The starting design was a 74-residue helical minibinder that lay against its target, a DUF2087 domain-containing protein, with its second and third helices.

Target sequence: MEDNKMTESEMKFRDATIRNFFDKEGRLKSIPGQKKKKLVLLEHLISKLNAENQYTEKEINAFIKQYHDDFCTIRREFIVQGFMDREDNMYRINGREMWTKWEELK

Starting design: QPPHLTEAEFRERARRLRGSSRYGRFAYERKMEQARREIARERGIPEDEPLSDEELIEIALRGQRRAEEFMRQQ

In silico complex, binder last:
Amino acid sequence: MEDNKMTESEMKFRDATIRNFFDKEGRLKSIPGQKKKKLVLLEHLISKLNAENQYTEKEINAFIKQYHDDFCTIRREFIVQGFMDREDNMYRINGREMWTKWEELK
Amino acid sequence: QPPHLTEAEFRERARRLRGSSRYGRFAYERKMEQARREIARERGIPEDEPLSDEELIEIALRGQRRAEEFMRQQ
């Protein structure tokens, strides 16, 4: 069975980034300054949401706040990097084709 | 990163990308770039000044709506 898979090098980078920026309890210690690492973090958080759901802003804020107090920054990044759309005060997860993909950055 | 595209160059490349997995991202990035310039002009923001969170969100949402409109009209 054939999968569309990340390379070993890419998996090591993702795993190291998650290990470095999330603590033992799964909370985000800080938001990475490097764009590639930040995108890894954003994908990690998006993966915890249900792609078929829509969320209110209050729900997204509460979700993000479980991981980091500065939910405004992360919520903005979800929009700016194409992971989410907001329409009529409801948030939805975009198809992956809209995402800024960390694997495509150097 | 490709250089700034003229409107004609953007439409030509978008036409070639139509139906590919990169089409949506290409349209989105262009429309967000345009929205950034528009908002900066509308509000008198110098090109080298950092934008606020509210401005960045506003740019992104305007860009998304315009990209959707562009793709719908294609």

Binder helix 3 covered a target helix bearing Arg76, Ile79 and Val80. The binder's Asp53 formed a salt bridge with that arginine, Leu56 and Ile57 rested against it, and Ala60 and Leu61 met the hydrophobic residues beyond. Further along, binder Gln64 and Glu68 faced Asp85 on a target strand. From helix 2, Tyr28 touched target Met98, Arg25 lay along target Trp99 and Thr100, and Arg22 paired with target Glu104.

All structures and outcomes here were computed, and none was confirmed by experiment. Each trial mutated the best design so far, called the reference, and was judged against it.

With L56V, the predicted affinity for the target rose, and the variant became the reference. Valine leaned on target Arg76 from helix 3 just as leucine had. A shorter, branched side chain could evidently serve here, but the contacts did not explain the gain.

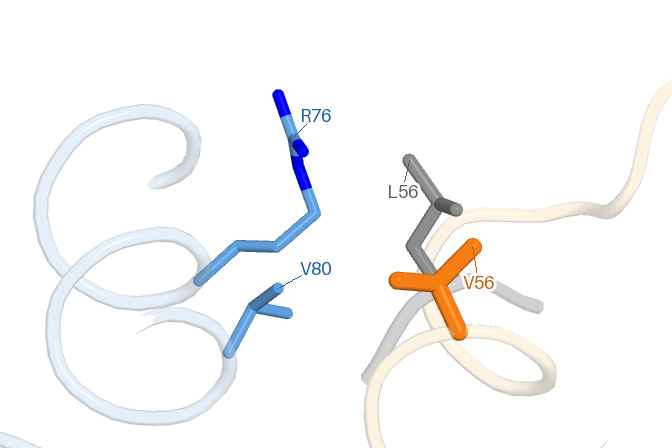
L56V beside target Arg76 and Val80, with the old side chain gray, the new one orange and the target's residues blue. Each close-up shows one of several predicted models, with close polar atoms joined by dashes; only those that persist from model to model count as bonds in the text.

A40R stabilized the modelled complex and was carried forward. Neither alanine nor arginine at this helix 2 position made steady contact with the target. Elsewhere, binder Glu54 gained a salt bridge to target Arg86, binder Arg65 hydrogen-bonded to that residue's backbone, and binder Leu61 reached target Asp85. The benefit was presumably indirect, perhaps a small resettling of helix 3.

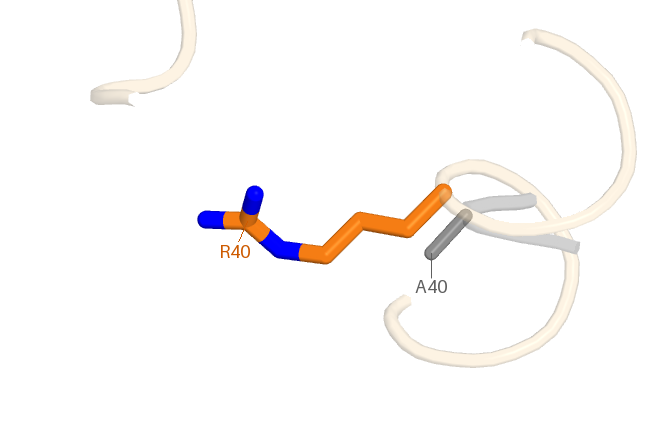
A40R, with no target residue close enough to be drawn.

Computationally, the binder carrying G19R/Y28V/Q64A bound less well than the reference, and it was set aside. Loop position 19 made no steady contact either way. Valine at 28 still touched target Met98 but lost the tyrosine's hydrogen bond to the backbone of target Val80. Gln64 had hydrogen-bonded to target Asn94 and the backbone of Ile79 and Met84, whereas alanine only grazed Met98. Shortening these side chains probably cost more than new contacts from binder Glu68 and Met71 repaid, though no mutation could be blamed individually.

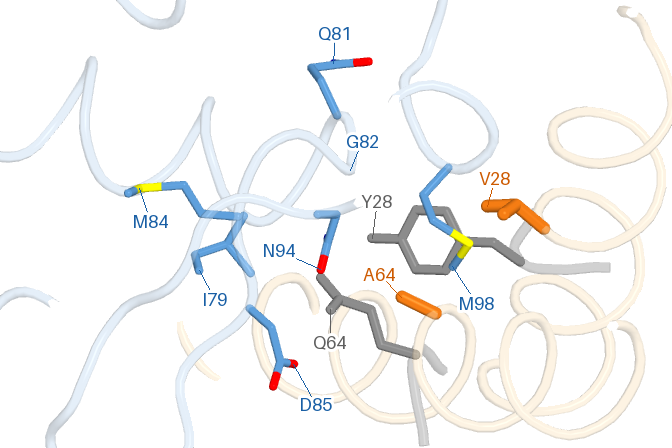
Q64A and Y28V among target Ile79, Gly82, Met84, Asp85, Asn94 and Met98.

S21R was evaluated next, and its predicted effect on binding was strongly unfavorable, so it was dropped. The serine, in the loop before helix 2, had brushed target Glu2, Glu97 and Lys101. Arginine only skimmed target Glu104 and formed no salt bridge. Such faint contacts did not account for so large a loss.

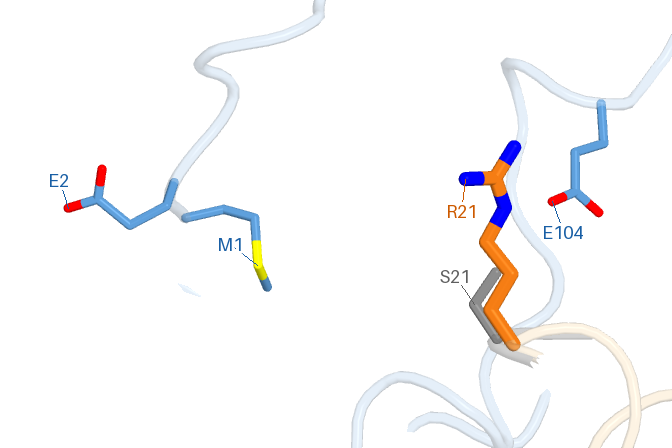
S21R near target Met1, Glu2 and Glu104.

With R25K/L61F, predicted binding weakened sharply, and the reference stood. Binder Arg25 had rested on target Thr100 and shared a main-chain hydrogen bond with Glu97, while binder Leu61 had fitted against target Ile79, Asp85 and Arg86. The variant could not be placed on the target with confidence. Lysine offers fewer hydrogen-bond donors than arginine and phenylalanine needs more room than leucine, so either might have been responsible.

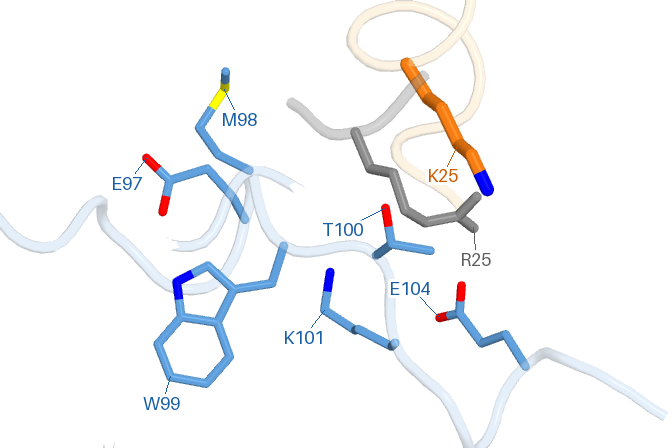
R25K, with the variant laid onto the earlier design's pose, beside target residues 97 to 101 and Glu104.

P3Q/Y28F yielded a binder predicted to grip the target more firmly, and it became the reference. Position 3, in a loop, had no steady contact before or after. Phenylalanine at 28 gave up the hydroxyl's bond to the backbone of target Val80, but kept Met98 and added Gly82. Binder Arg25 meanwhile found the target backbone at Val80 and Gln81. The hydroxyl thus seemed dispensable where a ring still covered the methionine, although the credit belonged to the pair.

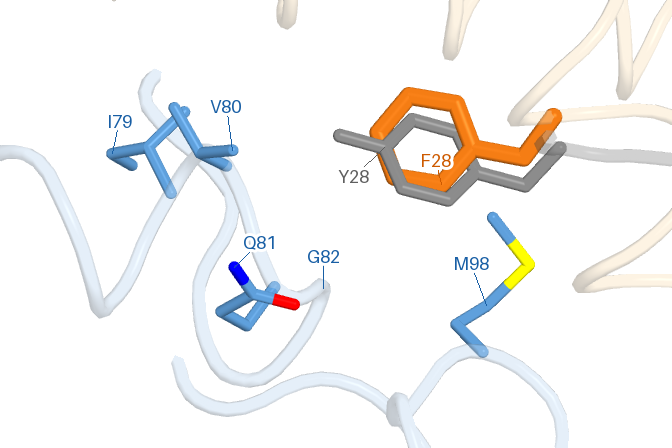
Y28F among target Ile79, Val80, Gln81, Gly82 and Met98.

With M32K/V56L/Q64R, the computed affinity rose, and all three mutations were kept. On helix 2, methionine had hardly reached target Val80, whereas lysine hydrogen-bonded to its backbone. Position 56 returned to leucine, still against target Arg76. Arginine at 64 preserved the glutamine's contacts with target Asp85 and Asn94 and extended to Met98. Binder Arg25 left Val80 and Gln81 for a salt bridge with target Glu104, close to the like charge of Lys101. The new cations plausibly suited a backbone carbonyl and an acidic neighbor, but their separate effects were unknown.

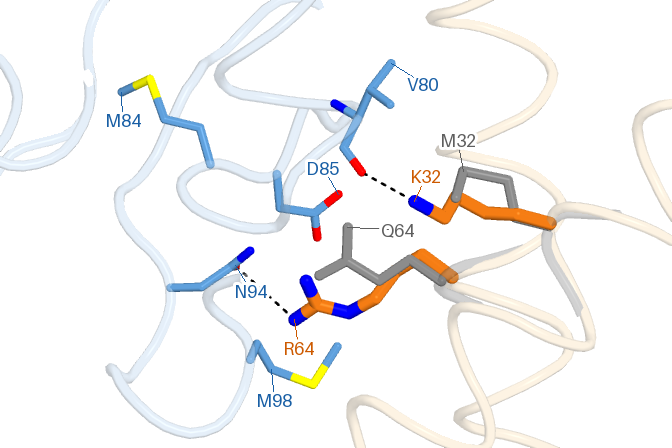
Q64R and M32K with target Val80, Met84, Asp85, Asn94 and Met98.

D53M greatly destabilized the modelled complex and was discarded. Methionine still lay against target Arg76 but could not form the aspartate's salt bridge. Binder Leu56 also lost touch with that arginine, and binder Lys32 lost its backbone bond. Although neighboring Glu54 paired with Arg76 instead, this did not rescue the design. As a lone mutation, it suggested that the negative charge mattered at position 53 itself.

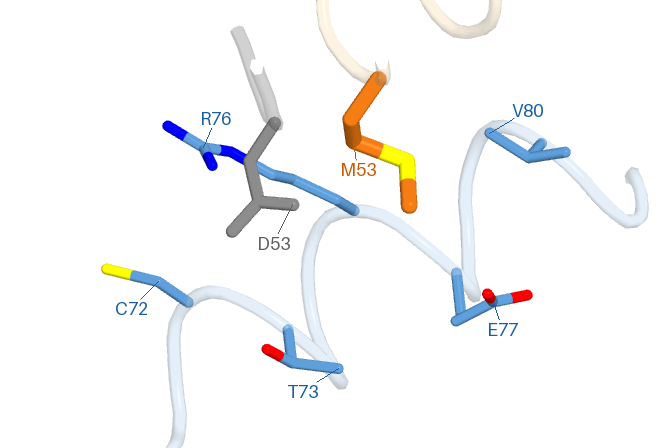
D53M beside target Cys72, Thr73, Arg76, Glu77 and Val80.

The binder carrying R22K/R25Q was computed to bind less well than the reference and was not kept. Both arginines on helix 2 had formed salt bridges with target Glu104. Lys22 merely touched the glutamate, while neutral Gln25 lay along target Trp99 and Thr100, hydrogen-bonding to the threonine and to the backbone of Glu97. These new bonds apparently did not make up for the lost charge pairing.

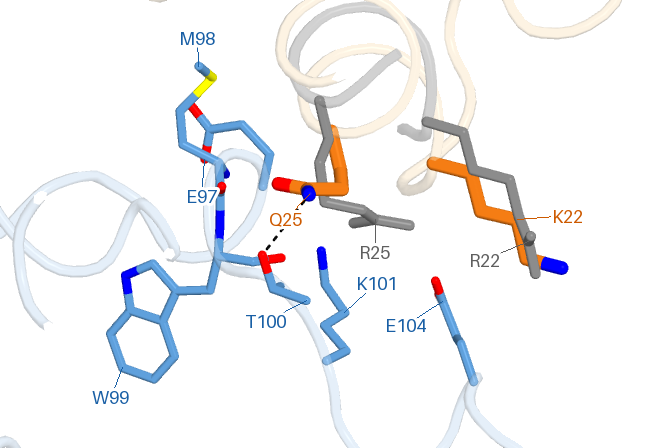
R25Q and R22K beside target residues 97 to 101 and Glu104.

For D53L/L61I, the predicted effect on binding was strongly unfavorable, and the reference stayed. No reliable binding arrangement emerged. Leucine at 53 could not replace the salt bridge to target Arg76, in keeping with the methionine result. Isoleucine also moved the branch point of the side chain that had fitted against target Ile79 and Arg86, but its share of the loss was unclear.

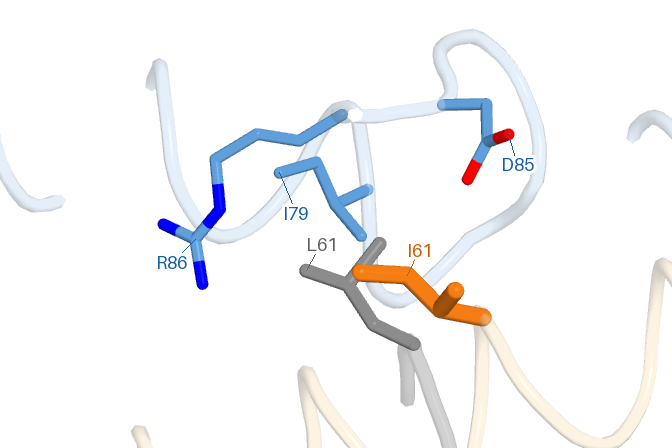
L61I beside target Ile79, Asp85 and Arg86.

With R25H/I57D, modelled binding weakened severely, and both mutations were dropped. This variant also had no trustworthy placement. Binder Arg25 had bonded to target Glu104 and the backbone of Trp99, a span that the shorter, mostly neutral histidine was unlikely to cover. Binder Ile57 had nestled against target Arg76 and Ile79. Aspartate might seem a match for the arginine, but it would also put a charge beside the hydrophobic isoleucine. Either change could have done the damage.

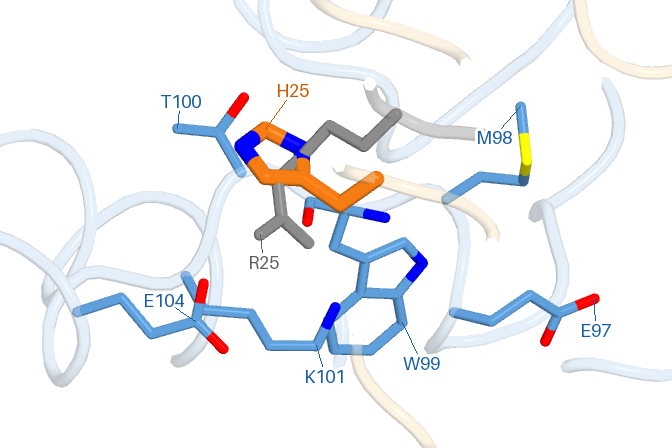
R25H beside target residues 97 to 101 and Glu104.

E29I/A60S yielded a binder expected to grip far less firmly, and it went no further. On helix 2, Glu29 had only brushed target Thr100, and isoleucine made no steady contact. On helix 3, Ala60 had sat against target Ile79 and Val80, whereas serine kept only Ile79. Binder Arg25 also traded its salt bridge with target Glu104 for contact with Thr100. A hydroxyl may have been ill suited to the nonpolar patch, though it was not tested alone.

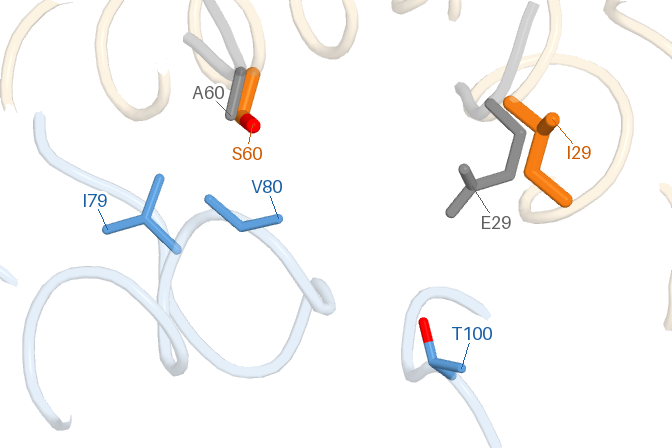
A60S and E29I with target Ile79, Val80 and Thr100.

With I57F, the predicted affinity fell steeply, and isoleucine was retained. The ring kept the contacts with target Arg76 and Ile79 and added Arg86, but binder Ala60 came away from target Val80. The extra bulk probably disturbed the close fit of helix 3, so that touching more of the target brought no benefit.

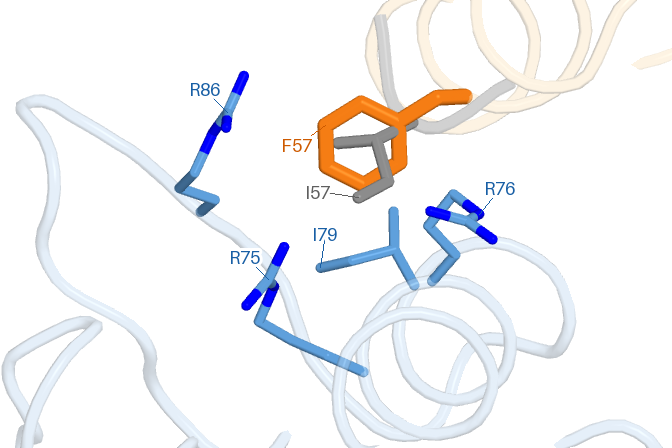
I57F among target Arg75, Arg76, Ile79 and Arg86.

P46G/E68D stabilized the modelled complex, and the variant became the reference. Loop position 46 had no steady target contact in either form. Binder Glu68 had placed a negative charge near target Asp85, and the shorter aspartate stayed clear of it. Relief of that repulsion was a plausible cause, though a change in loop flexibility could also have contributed.

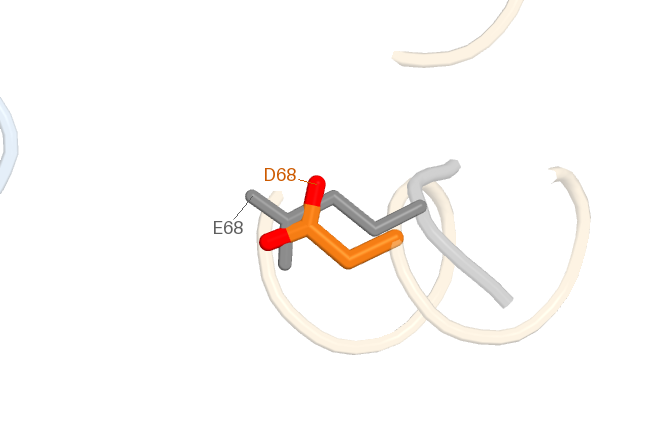
E68D, with no target residue close enough to be drawn.

Computationally, the binder carrying R65N bound less well than the reference, so the arginine stayed. In the reference, Arg65 reached from helix 3 to form a salt bridge with target Asp85. Asparagine, shorter and uncharged, made no steady contact, and the missing bridge was the likely cause.

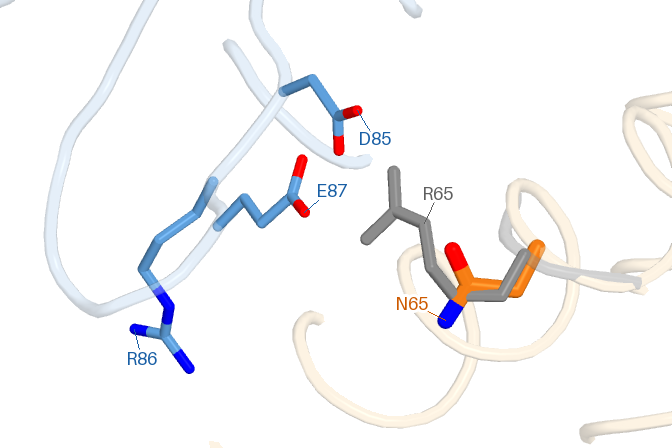
R65N beside target Asp85, Arg86 and Glu87.

R13K/F28Y/R30Y was evaluated, and its predicted effect was strongly unfavorable, leaving the reference in place. Position 13 on helix 1 and position 30 on helix 2 made no steady target contact before or after. Tyrosine at 28 kept target Met98 and bonded to the backbone of Ile79 and Val80. The contacts did not explain the loss, although the direction agreed with the earlier gain when phenylalanine arrived in other company.

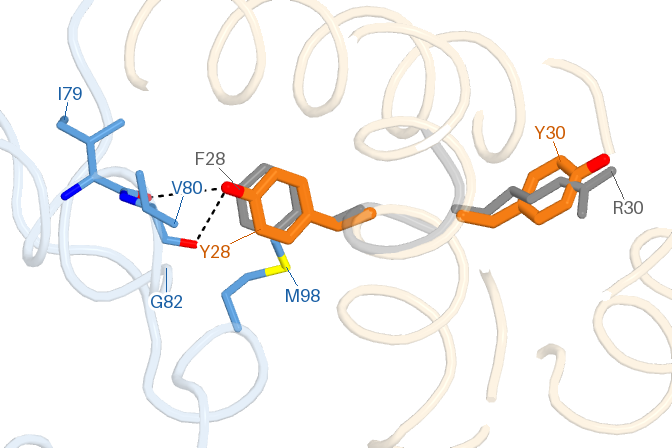
F28Y and R30Y with target Ile79, Val80, Gly82 and Met98.

The best design overall was therefore the reference established by P46G/E68D. It differed from the start by P3Q/Y28F/M32K/A40R/P46G/Q64R/E68D, had a confidently modelled interface and was predicted to bind far better.

Final design: QPQHLTEAEFRERARRLRGSSRYGRFAFERKKEQARREIRRERGIGEDEPLSDEELIEIALRGRRRADEFMRQQ

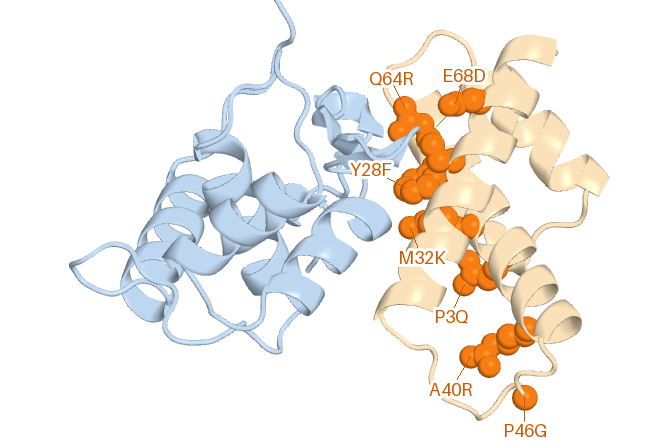
The whole final complex, with the target pale blue, the binder pale orange and the side chains that differ from the start shown as orange spheres.

The predictions favored a close-fitting nonpolar face on binder helix 3, flanked by complementary charges. Target Arg76 was best met by aspartate at binder position 53, with leucine or valine at 56. Target Ile79 and Val80 suited compact hydrophobic residues, namely Ile57, Ala60 and Leu61. Target Asp85 favored positive partners, Arg64 and Arg65, and apparently a short side chain at 68. On helix 2, the preferred set was arginine at 22 and 25 toward target Glu104, phenylalanine at 28 over Met98, and lysine at 32 toward the Val80 backbone.

The clearest things to avoid, each tested alone, were removing the charge at 53 or 65, an aromatic ring at 57 and arginine at 21. Polar residues at 57 or 60 and replacements at 25 or 61 were also disfavored, though only in combination with other mutations.